Editing an antibody against a Rhodanobacter DUF2188 protein

The target is a DUF2188 domain-containing protein from Rhodanobacter: MEIFYIPLNADAKHGWTIPIPRDGEKQFATRLEALAFARKLAQEESSIKRENNYLCVEGGDRRWRLFTADLMPVAE

The starting antibody Fv, with heavy (H:) and light (L:) chains each numbered sequentially: VH: QITLKESGPTLVKPTQTLTLTCTFSGFSLETSPVGGSWIRQPPGKALEWLASIYLDVLKNYNPSLKSRLTVTKDTSKNQVVLTMTNMDPVDTATYYCARINKRYLDYWGQGTLVTVSS VL: DIQMTQSPSSLSTSVGDRVTITCRASQDIDYRLAWYQQKPGKAPKLLIYDASKLQSGVASRFSGSGSGTDFTFTISSLQPEDVATYFCQQSYRSRWTFGQGTKLEIK

The two are predicted to dock like this:
């Protein structure tokens, strides 16, 4: 199960860093680009692993929330 | 500075329900993208993962025990709670809670020995 | 279910020796493997994550390598305080599993 973390603010040196399963990582200058890339990876991993993979996104209220690869909020 | 502490009964009778509480100190569960996990270890045996909870909503259970386990999180108390039903003497073990940071257990409690006996 | 098989189950070596412990997964787990140290009567301590990354505050004599199904944990020069049981753990699937452990003793 992969969880891709999308913080609200960029790292000063690296921007947004998204790990690539089996293949290092990629850095982005914008949060939107990082989110789009992480969503694509979560969709690919869900197909490969036949289990859900998630995005964990920090909102403007500083709270972290989980989403499926289809950007649906995770509920109990 | 970060510590975890298991609390609950140390002696349980067969068929009873075990409830264990893990209290986190030195950081807030409310604002951190971390999870809680429960692991047990029978005396002299391997570690067995029981359950994990992320962000109050994503719960994963060991499939062989899923019908007996419930994990919950109380962020206002900085706590994670495990409930395990229908206890049996084979469930005698040290029960640990641990913090999930991404995909690994970076801090563990000291553990609590739970003995299941008549 | 992903089974983790450790080898050897026990090992007795001398201070200063190089120690090697292996962990084999029953299927490809990429590099989603952690190594833990458990001293007698204590909780496990995370040493290595993502197969090869050293956890903060862990001595540099500990290292890990491998990907896929075959993983290796190494102590470059055994110290007396390294007497413990060592466990691998996969986090590739949501159903986490541990190896059965390797008990390390000093001659």
């Amino acid at each position: 199960m992969e969880i891709f973390y999308i913080p609200l603010n960029a790292d000063a040196k690296h921007g947004w860093t998204i790990p690539i399963p089996r293949d290092g990582e990629k850095q982005f200058a914008t949060r939107l680009e990082a989110l789009a890339f992480a969503r694509k990876l979560a969709q690919e991993e869900s197909s490969i692993k036949r289990e859900n993979n998630y995005l964990c996104v920090e909102g403007g209220d500083r709270r972290w929330r989980l989403f499926t690869a289809d950007l649906m909020p995770v509920a109990e | 500075q970060i510590t975890l502490k298991e609390s609950g009964p140390t002696l349980v009778k067969p068929t009873q329900t075990l409830t264990l509480t893990c209290t986190f100190s030195g950081f807030s569960l409310e604002t951190s993208p971390v999870g809680g996990s429960w692991i047990r270890q029978p005396p002299g045996k391997a570690l067995e993962w029981l359950a994990s909870i992320y962000l109050d909503v994503l719960k994963n259970y060991n499939p062989s025990l899923k019908s007996r386990l419930t994990v919950t999180k109380d962020t206002s108390k900085n706590q994670v709670v495990l409930t395990m039903t229908n206890m049996d003497p084979v469930d005698t073990a040290t029960y640990y809670c641990a913090r999930i940071n991404k995909r690994y257990l970076d801090y563990w409690g000291q553990g609590t020995l739970v003995t299941v006996s008549s | 279910d992903i089974q983790m098989t450790q080898s050897p189950s026990s090992l007795s070596t001398s201070v200063g020796d190089r120690v090697t412990i292996t962990c084999r997964a029953s299927q490809d787990i990429d590099y989603r493997l952690a190594w833990y140290q458990q001293k007698p009567g204590k909780a496990p301590k995370l040493l290595i994550y993502d197969a090869s990354k050293l956890q903060s505050g862990v001595a540099s004599r500990f290292s890990g390598s491998g990907s896929g199904t075959d993983f290796t944990f190494t102590i470059s020069s055994l110290q007396p305080e390294d007497v413990a049981t060592y466990f691998c753990q996969q986090s590739y699937r949501s159903r986490w599993t541990f190896g059965q452990g390797t008990k390390l003793e000093i001659k």

All complexes here are computed models, and all binding outcomes are predictions drawn from them, not measurements.

Problem: The first mutant changes P to Y at position H:33 and Y to V at position H:54. The proline rests against target Y5 and W64, the tyrosine against target I3. Do these edits make a better predicted binder?

Solution: No, it is about the same. H:Y33 keeps the proline's partners, while H:V54 has no steady contact. Gains nearby, including H:L55 against target C56, may offset the loss.

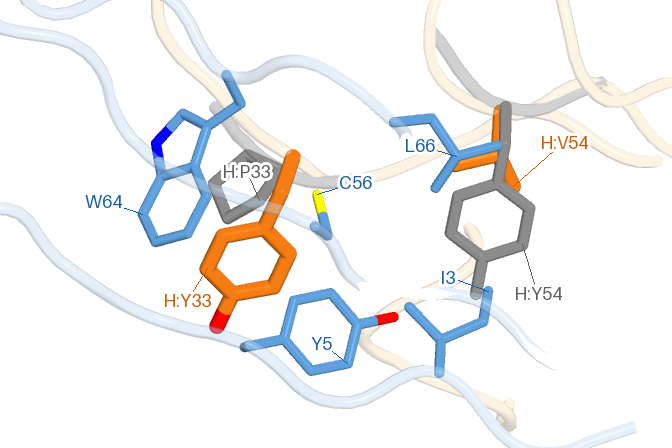
P to Y at H:33 and Y to V at H:54, with old side chains gray, new ones orange, and target I3, Y5 and W64 blue. Only one of the repeated predictions is pictured each time, with dashes for its possible hydrogen bonds; only those that persist from model to model count as bonds in the text.

Problem: Characterise the predicted effect of changing only P to R at position H:33, beside target Y5 and W64.

Solution: Neutral. Arginine meets the same two rings, suggesting that its hydrocarbon stem can cover them much as proline or tyrosine does.

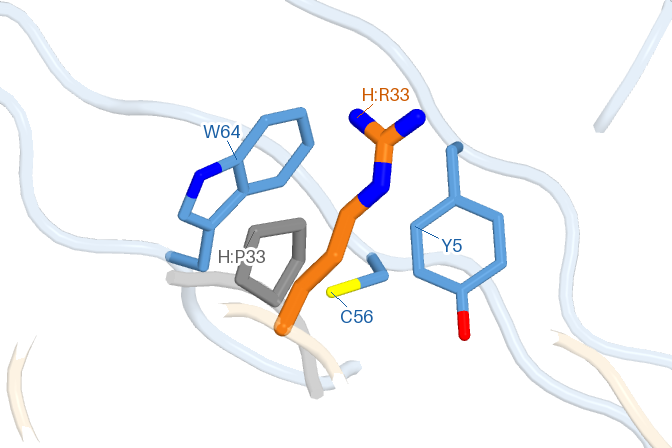
P to R at H:33, with target Y5, C56 and W64.

Problem: H:K59 forms a salt bridge with target E76. For K to H at position H:59, indicate the direction of any predicted change in binding.

Solution: There is no clear change. The shorter, mostly uncharged histidine loses the bridge, while H:V57 gains target L66 and A75. The bridge appears dispensable.

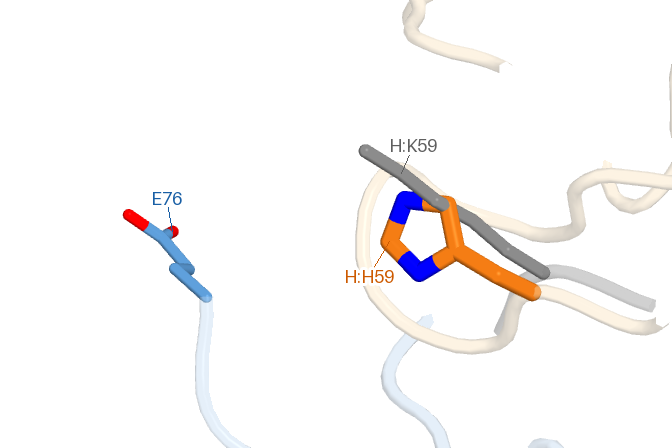
K to H at H:59, with target E76.

Problem: L:R32 makes a salt bridge with target E2. State whether R to K at position L:32 is favourable or unfavourable for modelled binding.

Solution: Neither; it looks neutral. Lysine keeps the bridge, so either positive side chain seems to serve.

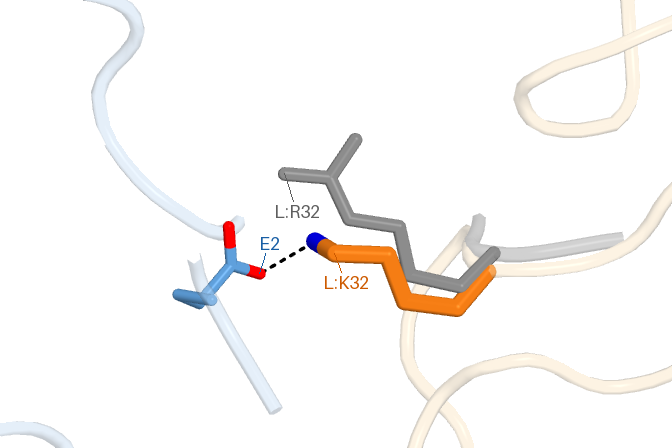
R to K at L:32, with target E2.

Problem: H:L55 lies against target W64, R65 and L66, and H:L58 against target M1, Y54 and L66. Do L to K at position H:55 and L to R at position H:58 make a better predicted binder?

Solution: No, a far worse one. The mutant cannot be placed reliably on the target, so its contacts are unknown. Burying charges against a largely hydrophobic patch is probably costly, though neither edit can be singled out.

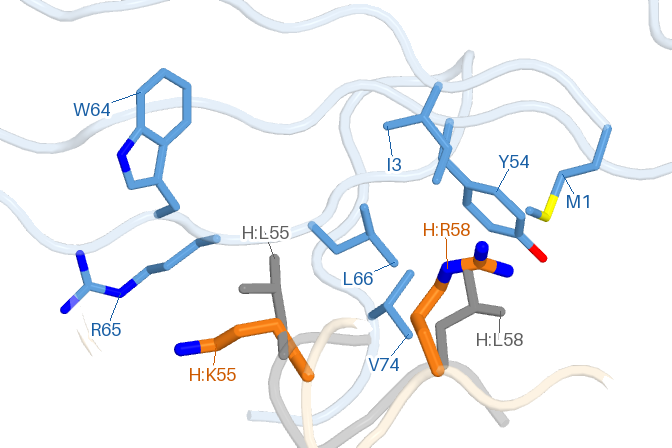
L to K at H:55 and L to R at H:58, with target M1, Y54, W64 and L66.

Problem: L:D30 forms a salt bridge with target R22. L:Y92 leans on target K49 and shares a backbone hydrogen bond with target M1. Characterise the effect of D to S at position L:30 with Y to F at position L:92.

Solution: Neutral: predicted binding is essentially unaltered. Serine gives up the bridge and only grazes target P21 and R22. Phenylalanine keeps the tyrosine's contacts, adding packing against target R22 and a backbone hydrogen bond to target K49, so the hydroxyl seems unnecessary.

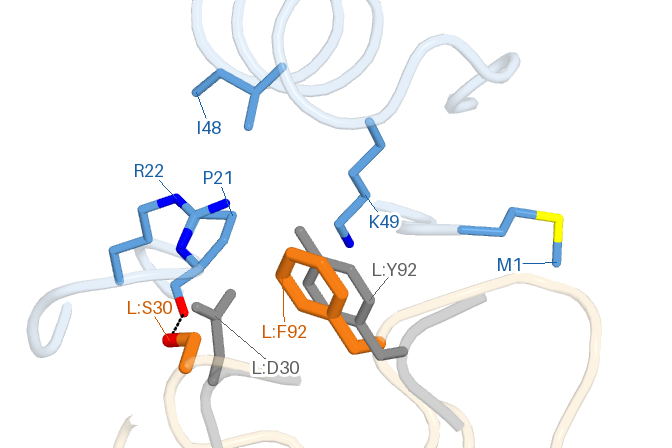
D to S at L:30 and Y to F at L:92, with target M1, R22 and K49.

Problem: L:R95 has no lasting contact with the target. For R to S at position L:95, indicate the direction of any change in binding.

Solution: Upward: predicted binding improves, and this mutant replaces the starting design as the baseline. Serine makes no lasting contact either, so the contacts do not explain the gain.

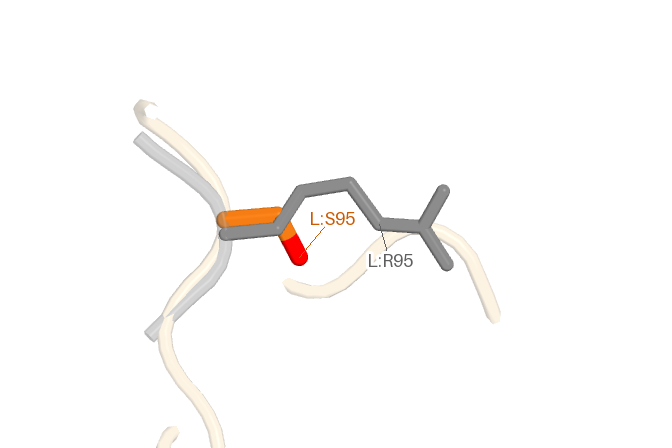
R to S at L:95, with no target residue near enough to show.

Problem: H:N60 and L:S91 each just brush target M1. State whether N to S at position H:60 with S to L at position L:91 is favourable or unfavourable.

Solution: Neither; predicted binding is similar, and the baseline stands. Neither new residue holds a target contact. Elsewhere, L:Y92 loses its backbone bond to target M1 while H:Y54 gains a hydrogen bond to target Y5, among other shifts that may cancel out.

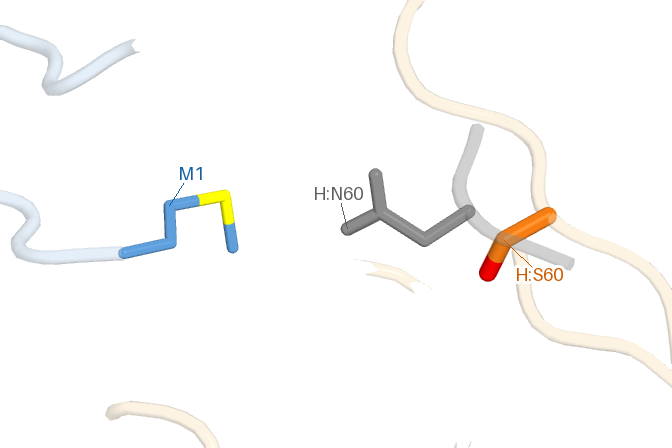
N to S at H:60, with target M1.

Problem: Does L to D at position H:55, where leucine covers target W64, R65 and L66, make a better predicted binder?

Solution: No, a much worse one, with no dependable modelled complex. This edit isolates H:55. Together with the earlier lysine mutant, it suggests that the site needs hydrophobic packing and suits neither charge, despite the nearby target R65.

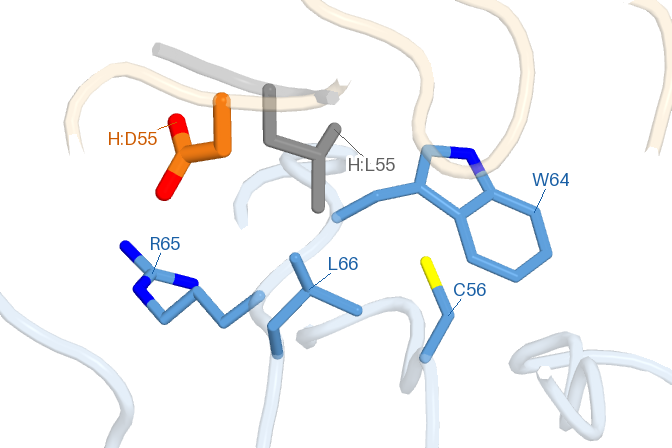
L to D at H:55, laid onto the baseline's pose, with target C56, W64, R65 and L66.

Problem: H:L58 contacts target M1, Y54 and L66, and H:K102 lies against target Y5. Characterise the effect of L to V at position H:58 with K to W at position H:102.

Solution: Unfavourable: predicted binding suffers, and both edits are dropped. Valine trades target M1 for V74, while tryptophan stays on target Y5. The shorter valine may fill its site less well, or tryptophan may be too bulky; this pair cannot tell us which.

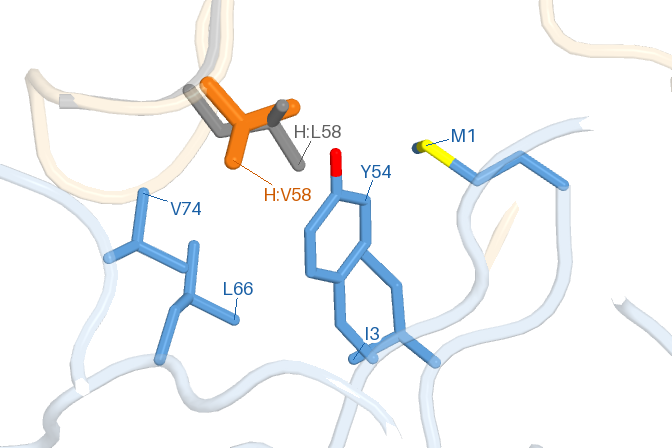
L to V at H:58, with target M1, Y54, L66 and V74.

Problem: H:E30 forms a salt bridge with target R63, H:T31 skims target R62 and W64, and H:K102 rests on target Y5. For E to Y at position H:30, T to D at position H:31 and K to N at position H:102 together, indicate the direction of any change.

Solution: Upward: modelled binding improves, and all three edits join the baseline. H:Y30 both lies against target R63 and hydrogen-bonds to it. H:D31 only grazes target W64, and H:N102 target Y5. An aromatic ring beside arginine, with an acid nearby, could explain the gain, but no edit is tested alone.

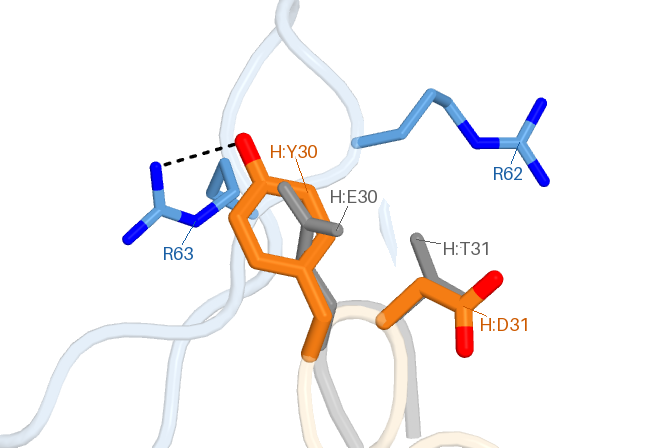
E to Y at H:30 and T to D at H:31, with target R62 and R63.

Problem: Neither H:G35 nor H:N101 steadily touches the target. State whether G to S at position H:35 with N to D at position H:101 is favourable or unfavourable.

Solution: Neither; the prediction is neutral. The replacements also lack steady contacts, which probably explains their small effect.

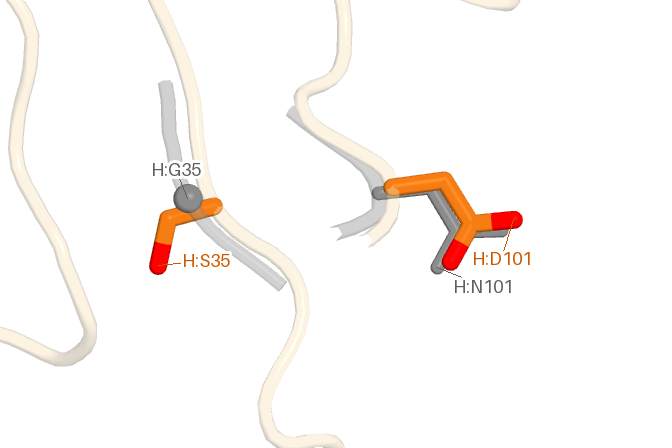
G to S at H:35 and N to D at H:101, with no target residue close enough to draw.

Problem: Does G to S at position H:35 alone, replacing that same non-contacting glycine, make a better predicted binder?

Solution: No, it is much the same, and glycine stays. Serine again holds no target contact, and the previous pair is unlikely to hide two opposing effects.

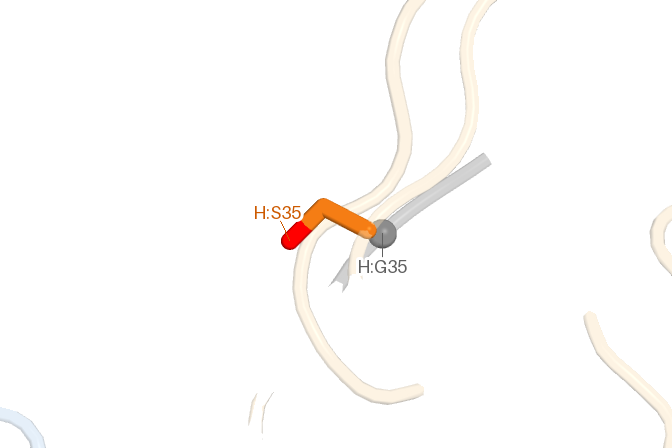
G to S at H:35, with no target residue within drawing range.

Problem: H:G36 has no steady target contact, and L:Y31 lightly touches target I20, P21 and R22. Characterise the effect of G to A at position H:36 with Y to P at position L:31.

Solution: Favourable: predicted binding improves, and both edits enter the baseline. Alanine gains no contact, and proline only brushes target R22. Salt bridges appear from L:D28 to target R22 and from L:R93 to target E51, while some packing against target R22 and K49 is lost. Both edits restrict backbone motion, so either might help position neighbouring residues.

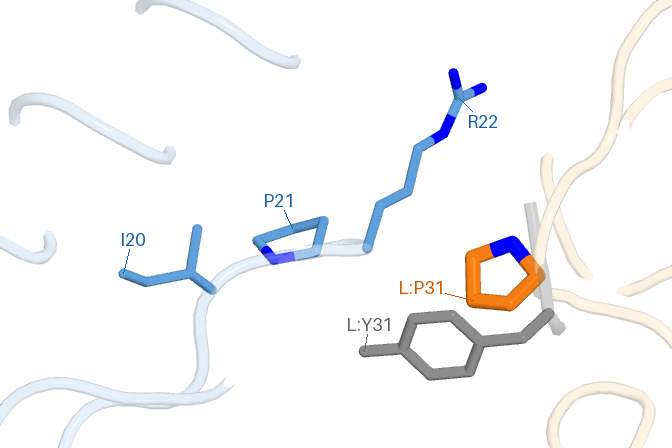
Y to P at L:31, with target I20, P21 and R22.

Problem: H:Y54 sits against target M1 and I3, H:V57 lines target V74, A75 and E76, and L:S91 grazes target M1. State whether combining Y to N at position H:54, V to I at position H:57 and S to L at position L:91 is favourable or unfavourable.

Solution: It is predicted to be strongly unfavourable. Asparagine loses target M1, isoleucine loses target A75, and leucine still only grazes target M1. The bridge from L:R93 to target E51 also disappears. A polar residue on the hydrophobic patch may contribute, but the cause is unresolved: valine at H:54 and leucine at L:91 each appear in earlier neutral pairs.

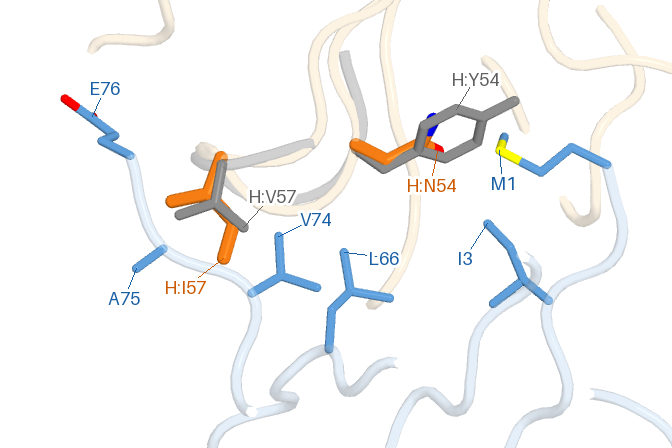
Y to N at H:54 and V to I at H:57, with target M1, I3, V74, A75 and E76.

The best design carries H:Y30, H:D31, H:A36, H:N102, L:P31 and L:S95, and is predicted to bind far better than the start: VH: QITLKESGPTLVKPTQTLTLTCTFSGFSLYDSPVGASWIRQPPGKALEWLASIYLDVLKNYNPSLKSRLTVTKDTSKNQVVLTMTNMDPVDTATYYCARINNRYLDYWGQGTLVTVSS VL: DIQMTQSPSSLSTSVGDRVTITCRASQDIDPRLAWYQQKPGKAPKLLIYDASKLQSGVASRFSGSGSGTDFTFTISSLQPEDVATYFCQQSYRSSWTFGQGTKLEIK

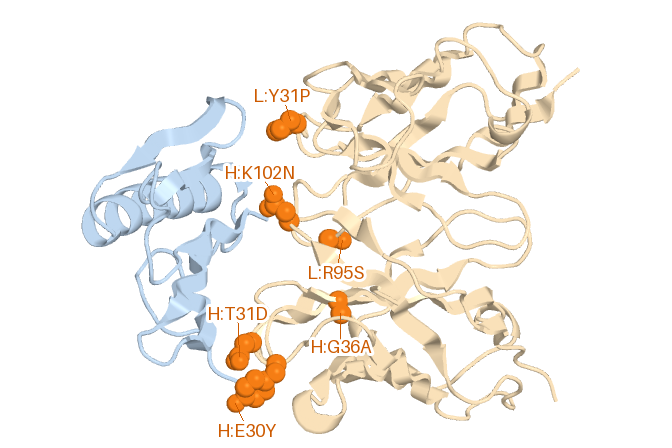
The final complex, with the target pale blue, the binder pale orange and the changed side chains as orange spheres.

The predictions favour a hydrophobic centre: leucines at H:55 and H:58, flanked by H:Y54 and H:V57, covering target M1, I3, Y54, W64, L66 and V74. Around it, they favour H:Y30 and H:D31 at target R63, an acid at L:28 for target R22, and positive side chains at H:103 and L:32 for target E2. L:Y92, L:R93 and L:S94 supply hydrogen bonds to target M1, K49 and E51. Serine at L:95 and the pairing of H:A36 with L:P31 help despite little direct contact, while H:33 accepts varied side chains. Above all, the predictions argue against charge at H:55, and less directly against charging or shortening H:58 or placing a small polar residue at H:54.